User: A histidine stands among glutamates on a helix of my target, a YueH family protein from an unclassified Brevibacillus. My binder is a nanobody, numbered sequentially.

Target sequence: MSLKVKKVMLGQVAQHPYNVYIQRVNEEKADIVSIPLLEWSTIIPDDEGSGSLQEIEALHERIRISLERPLFFRDADMLTEKILRWVTHHDD

Starting nanobody: QVQLVESGGGLAKPGGSLRLSCVATGTLVSRNAVGWYRQAPGKDRELVAEITFLGRLKYADSVKGRFTISRDDAKNAVYLQMSDLKSEDTAVYYCNIEVDSKKTVPEEDIDYWGQGTRVTVSS

Reply: That histidine is the target's His60, in a site spanning helices, a lysine-rich strand and the C-terminal tail. All structures and binding effects here are computed, not measured.

User: Imagine the binder with Leu54Ile/Arg56Glu/Asp109Asn. Leu54 touches target Ile56 and Leu84, Arg56 pairs with target Glu57, Asp77 and Glu81, and Asp109 with target Lys82 and Arg85. How would affinity compare?

Reply: Predicted affinity is lower, with no reliable pose. Placing glutamate among acids is a plausible cause, though the mutations aren't separated. The starting design stays.

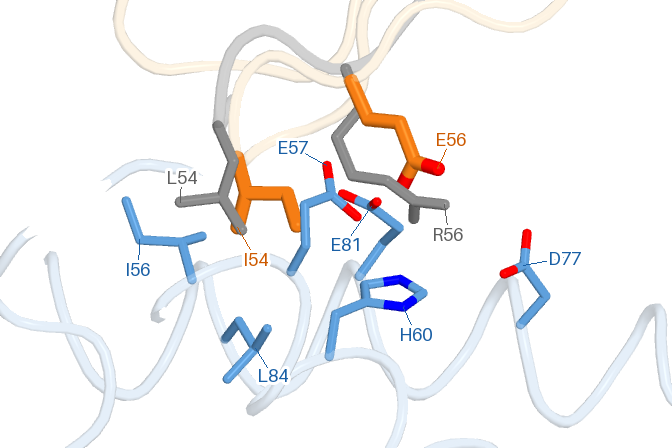
Arg56Glu/Leu54Ile overlaid on the earlier pose near target Ile56, Glu57 and Asp77, with old side chains gray, new ones orange and target residues blue. Dashes in these pictures mark polar contacts in a single prediction; the text follows the consensus of the predictions, so the two can differ.

User: So if I introduce Arg31Lys/Leu54Tyr/Lys58Asn, does binding go down? Arg31 meets target His89 and Asp92, Leu54 the same hydrophobic pair, and Lys58 target Asp77.

Reply: No, it is predicted to rise, making this the best design so far. Lys31 keeps both partners, while Asn58 only grazes Asp77. Tyr54 retains the hydrophobic contacts and adds packing and a hydrogen bond to target His60, which may explain the gain.

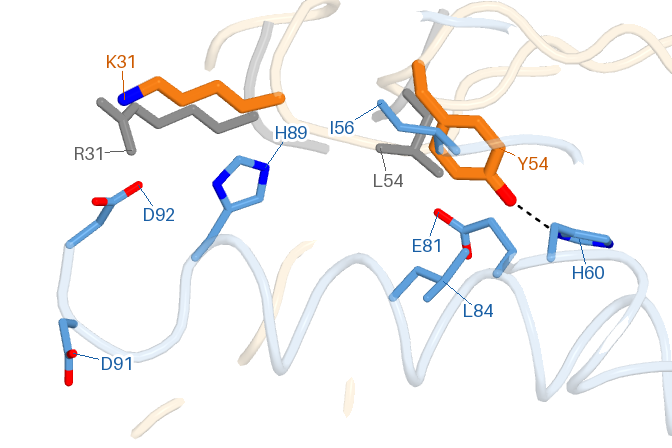
Leu54Tyr/Arg31Lys with target Ile56, His60, Leu84, His89 and Asp92.

User: Suppose Lys102Leu is added, replacing a positive charge close to target Lys4. What happens?

Reply: Binding is expected to weaken, and the pose becomes uncertain. Removing a repulsion should help, so the contacts don't explain this.

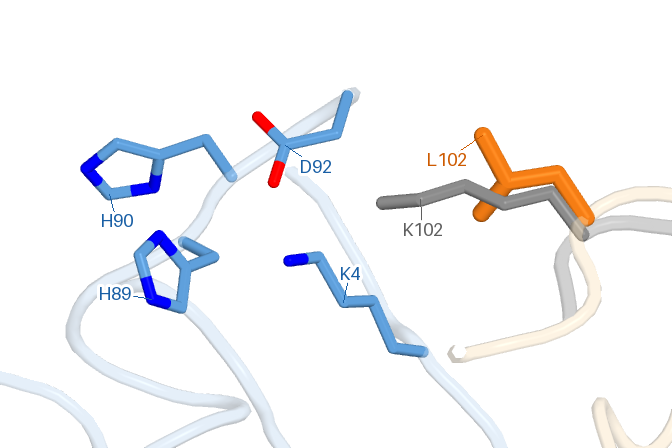
Lys102Leu with target Lys4, His89 and Asp92.

User: Lys31 rests on target His89 and pairs with Asp92. How does Lys31Leu fare?

Reply: Far worse in the prediction, with no dependable placement. Leucine offers neither charge nor hydrogen bonds, which probably suits the polar tail poorly.

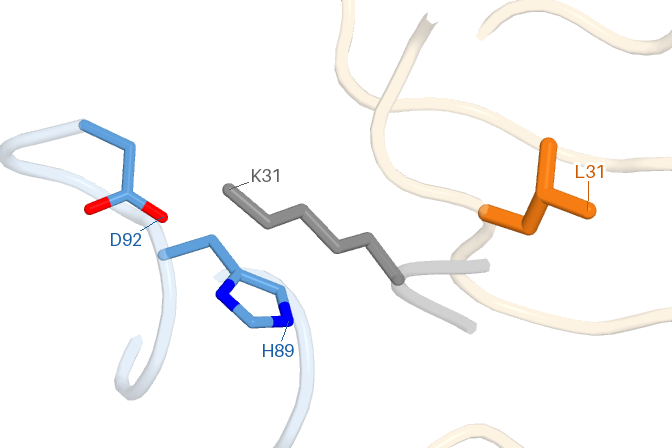
Lys31Leu overlaid on the earlier pose beside target His89 and Asp92.

User: What's the verdict on Tyr54His/Glu108Asn? Tyr54 contacts target Ile56, His60 and Leu84, and Glu108 pairs with target Lys7.

Reply: Unfavorable: weaker computed binding and an unsettled pose. Either the smaller ring or the missing charge could be responsible.

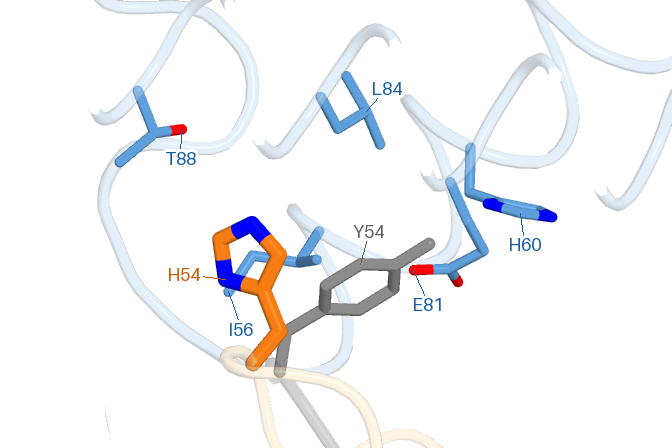
Tyr54His with target Ile56, His60 and Leu84.

User: Picture Tyr54Asp/Arg56Leu/Lys102Asp. Tyr54 and Arg56 both hydrogen-bond to target His60, Arg56 now pairs with target Glu61 and Asp77, and Lys102 lies near target Lys4. Where does affinity land?

Reply: Much lower, by prediction, without a convincing pose. Putting a charge against hydrophobic residues while removing arginine's salt bridges is probably costly.

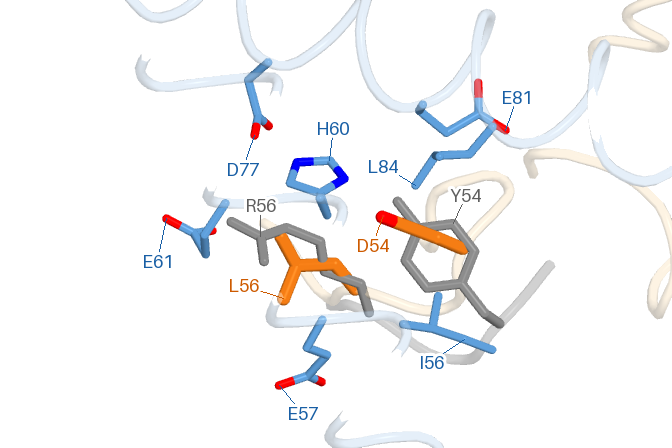
Arg56Leu/Tyr54Asp overlaid on the earlier pose near target His60, Glu61, Asp77 and Leu84.

User: If Tyr54Val alone replaces that ring against target Ile56, His60 and Leu84, does binding drop?

Reply: Yes, modelled binding drops sharply and no clear pose emerges. Valine is hydrophobic but presumably too short to span the patch, and its side chain cannot hydrogen-bond.

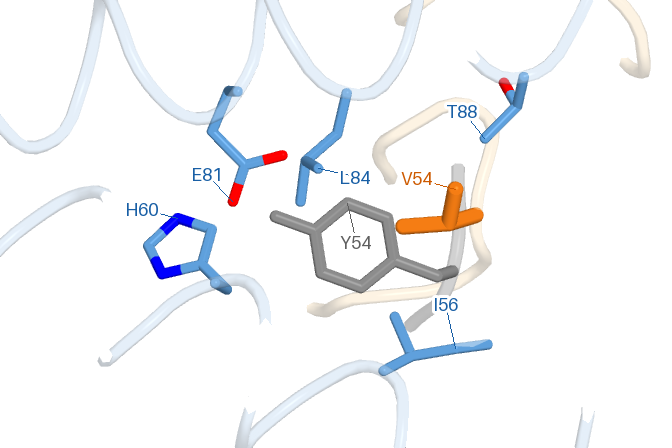
Tyr54Val with target Ile56, His60 and Leu84.

User: Suppose Ser101Pro/Lys103Ser goes into CDR3, where neither old residue steadily touches the target. What follows?

Reply: Binding likely improves, and both mutations are carried forward. Pro101 just brushes target Lys6, and Ser103 makes no lasting contact, so contacts explain little. A stiffer loop or less positive charge near the target's lysines might help.

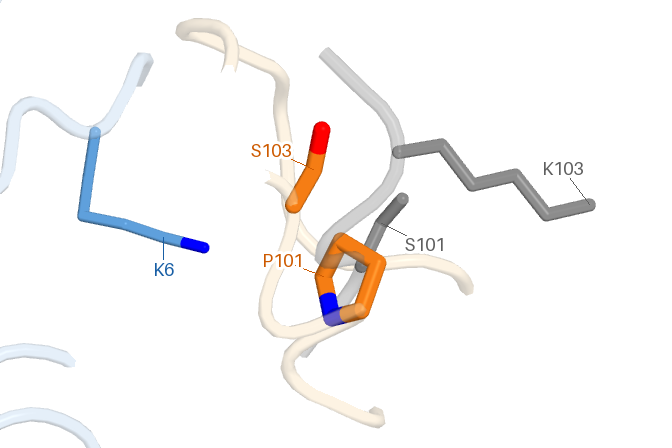
Ser101Pro/Lys103Ser with target Lys6.

User: How does Phe53Leu/Asp100Trp/Glu107Tyr do? Phe53 lies on target Leu84, Arg85, Thr88 and His89. Asp100 pairs with target Lys4 and Lys6 and touches Trp86, while Glu107 bonds backbone to backbone with target Lys7.

Reply: It is predicted to do far worse, with no trustworthy pose. Losing a ring and the acids beside a basic strand could each hurt.

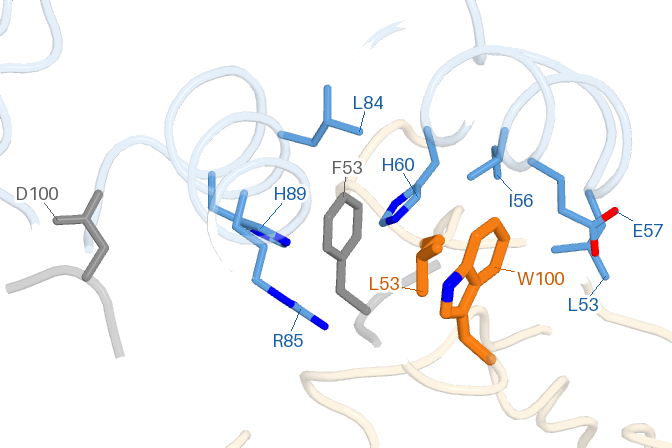
Phe53Leu/Asp100Trp with target Leu84, Arg85 and His89.

User: And the verdict on Leu28Ile, at a CDR1 position with no stable target contact?

Reply: Indifferent: no real predicted change. Isoleucine also stays off the target, which is presumably why. Leu28 remains.

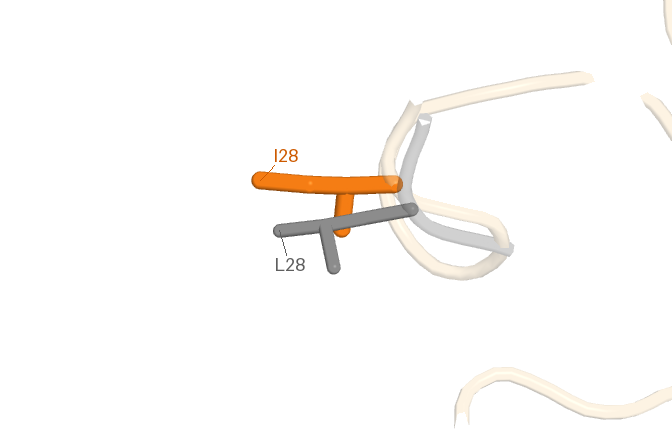
Leu28Ile, with no target residue close enough to draw.

User: Imagine only Gly55Leu, in CDR2, where glycine makes no consistent contact. How does affinity compare?

Reply: Predicted affinity is higher, giving a new best design so far. Leu55 meets target Leu53, and binder Phe53 now reaches target Ile56. The added side chain seems to extend the hydrophobic interface.

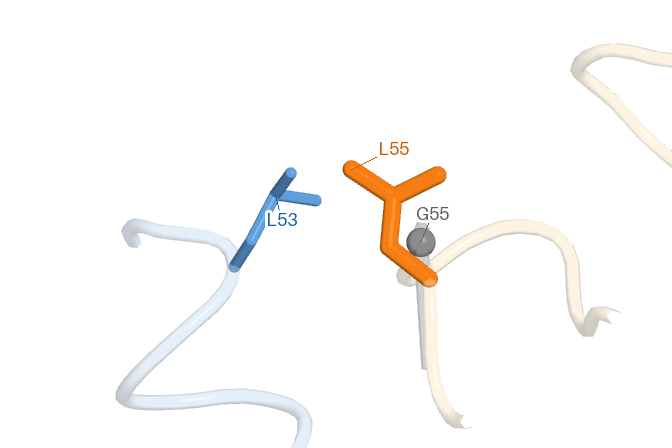
Gly55Leu with target Leu53.

User: So if I add Asn32His/Thr52Ile/Tyr54Arg, does binding fall? Asn32 touches target Arg85, Thr52 touches target Glu81, and Tyr54 covers the patch around target His60.

Reply: Yes, steeply in the prediction, leaving the pose unresolved. Losing tyrosine's ring is a reasonable suspect, but the other mutations may contribute.

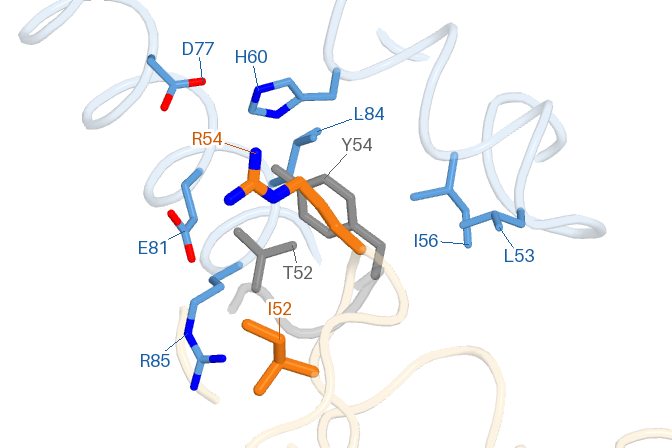
Tyr54Arg/Thr52Ile with target Ile56, His60, Glu81 and Leu84.

User: Suppose I try Lys31Asn/Glu108Tyr. Lys31 still meets target His89 and Asp92, and Glu108 now lies against target Lys7 and Met9. What happens?

Reply: Binding is expected to improve, and both are kept. Asn31 trades its predecessor's salt bridge for hydrogen bonds to target His90 and the Asp91 backbone. Tyr108 lies along target Lys7, Val8 and Met9. Either a closer polar fit or broader strand coverage could account for it.

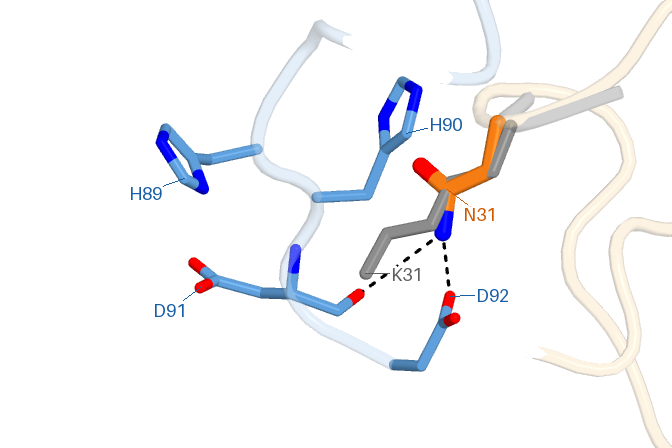
Lys31Asn with target His89, His90, Asp91 and Asp92.

User: Ala33 touches target Glu81, and Asp100 sits by target Lys4, Lys6 and Trp86. How does Ala33Tyr/Asp100Tyr fare?

Reply: Much worse as modelled, with no firm placement. Tyr33 may crowd the helix, and Tyr100 cannot replace aspartate's salt bridges.

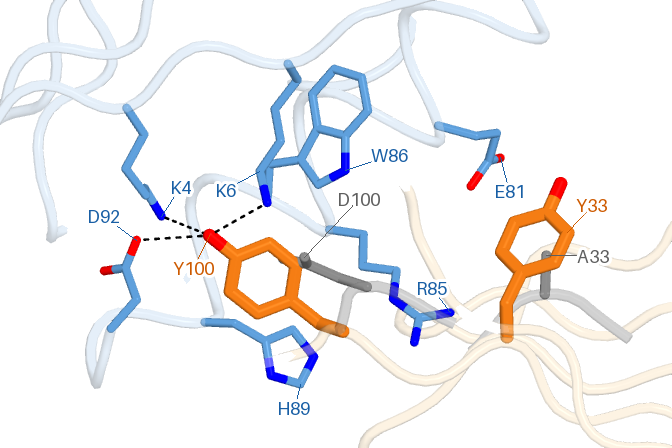
Asp100Tyr/Ala33Tyr with target Lys4, Lys6, Glu81 and Trp86.

User: What's the call on Phe53Met? The ring contacts target Ile56, Leu84, Arg85, Thr88 and His90.

Reply: Strongly unfavorable for predicted binding. Methionine retains only Arg85 and Thr88, and binder Asn31 loses its hydrogen bond to His90. The broad, rigid ring apparently fills this spot and supports neighboring contacts.

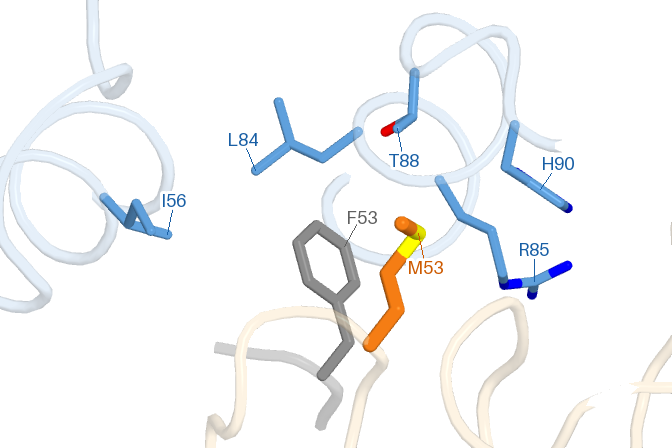
Phe53Met with target Ile56, Leu84, Arg85, Thr88 and His90.

User: Consider Asn31Arg/Pro106Gly/Tyr108Glu. Asn31 bonds to target His90 and Asp91, Pro106 touches target Val5 and Lys7, and Tyr108 covers target Lys7 through Met9. How does affinity compare?

Reply: Computed affinity is lower. Arg31 pairs with target Asp92, but Gly106 hardly reaches Val5, Glu108 keeps only Lys7, and binder Glu107 loses its backbone bond. A looser hold on the strand may be the cost.

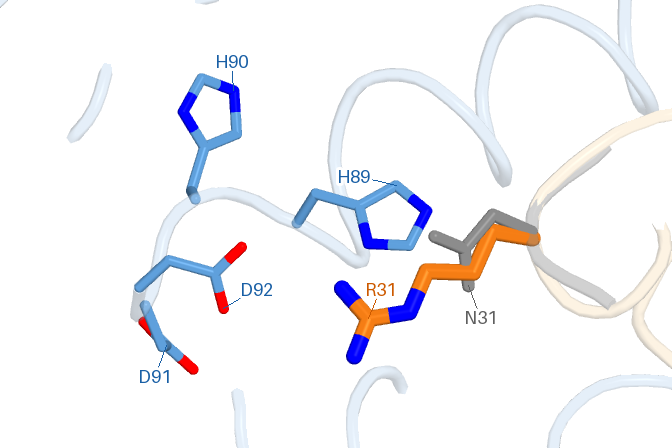
Asn31Arg with target His90, Asp91 and Asp92.

User: Does binding go down with Asn31Asp/Arg56Leu/Val99Ile? Asn31 holds the target's tail, Arg56 meets target His60, Glu57, Glu61 and Asp77, and Val99 skims target Arg85.

Reply: Yes, the predicted drop is large. Asp31 loses the tail hydrogen bonds, perhaps repelled by its acids. Leu56 still touches Glu57 and His60 but forms no salt bridges, a likely further cost. Ile99 remains marginal.

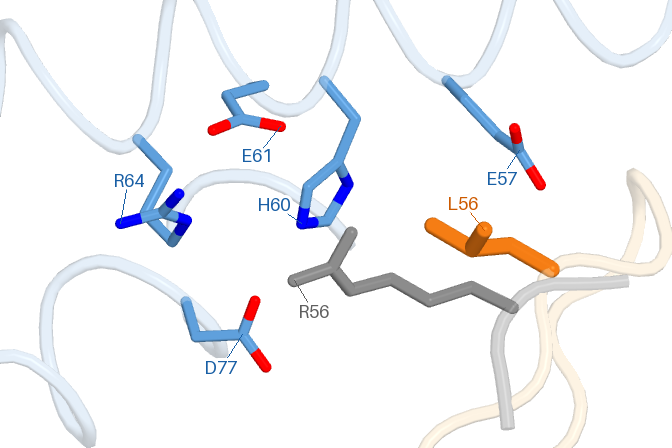
Arg56Leu with target Glu57, His60, Glu61 and Asp77.

User: Suppose Thr52Tyr/Tyr54Lys is introduced. Thr52 touches target Glu81, and Tyr54 meets target Ile56, Glu57, His60 and Leu84. What then?

Reply: Binding would probably weaken greatly. Tyr52 still touches Glu81. Lys54 keeps Ile56 and bonds to the backbone of target Gly49, but gives up His60 and Leu84, which may drive the loss.

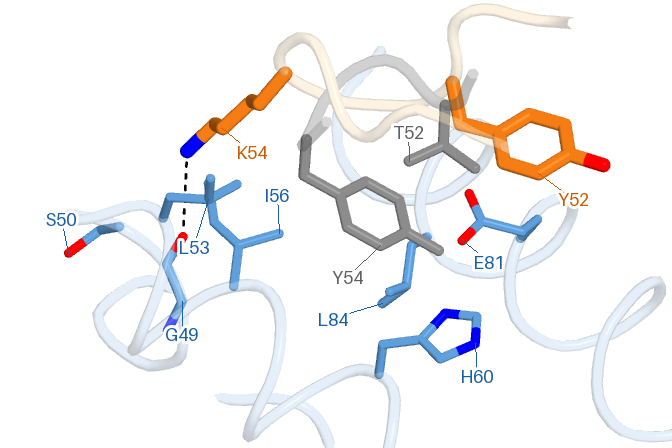
Tyr54Lys/Thr52Tyr with target Gly49, Ile56, His60, Glu81 and Leu84.

User: Which design comes out best overall?

Reply: The one carrying Arg31Asn/Leu54Tyr/Gly55Leu/Lys58Asn/Ser101Pro/Lys103Ser/Glu108Tyr. It is predicted to bind far better than the start, with a confidently modelled interface.

Final sequence: QVQLVESGGGLAKPGGSLRLSCVATGTLVSNNAVGWYRQAPGKDRELVAEITFYLRLNYADSVKGRFTISRDDAKNAVYLQMSDLKSEDTAVYYCNIEVDPKSTVPEYDIDYWGQGTRVTVSS

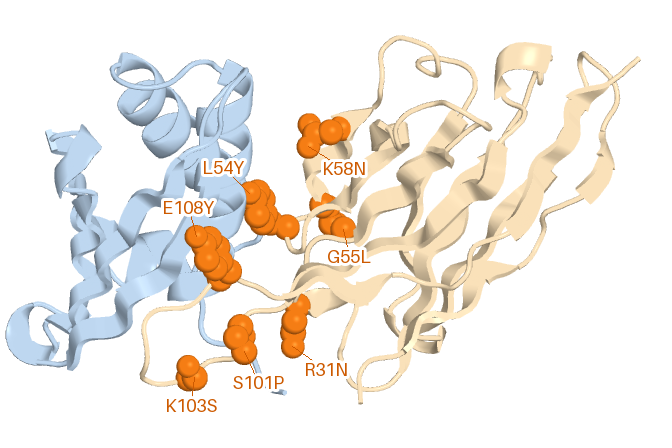
The final complex, target pale blue and binder pale orange, with side chains that differ from the start as orange spheres.

User: What does this target want from a binder?

Reply: The predictions favor Phe53, Tyr54 and Leu55 in CDR2, covering target Leu53, Ile56 and Leu84, with the tyrosine hydrogen-bonding to His60. Single mutations support each of these choices.

Evidence from combined mutations is less direct. It favors binder Arg56 facing the target's helical acids, Asn31 bonding to the tail, and small residues at 33 and 52 beside target Glu81. In CDR3, it favors Asp100 and Asp109 against the target's basic residues, with Pro106 and Tyr108 lying along the strand.

The predictions argue against giving up the rings at binder positions 53 and 54 or placing leucine at 31 or 102. More tentatively, they disfavor removing the charges at 56 and 100.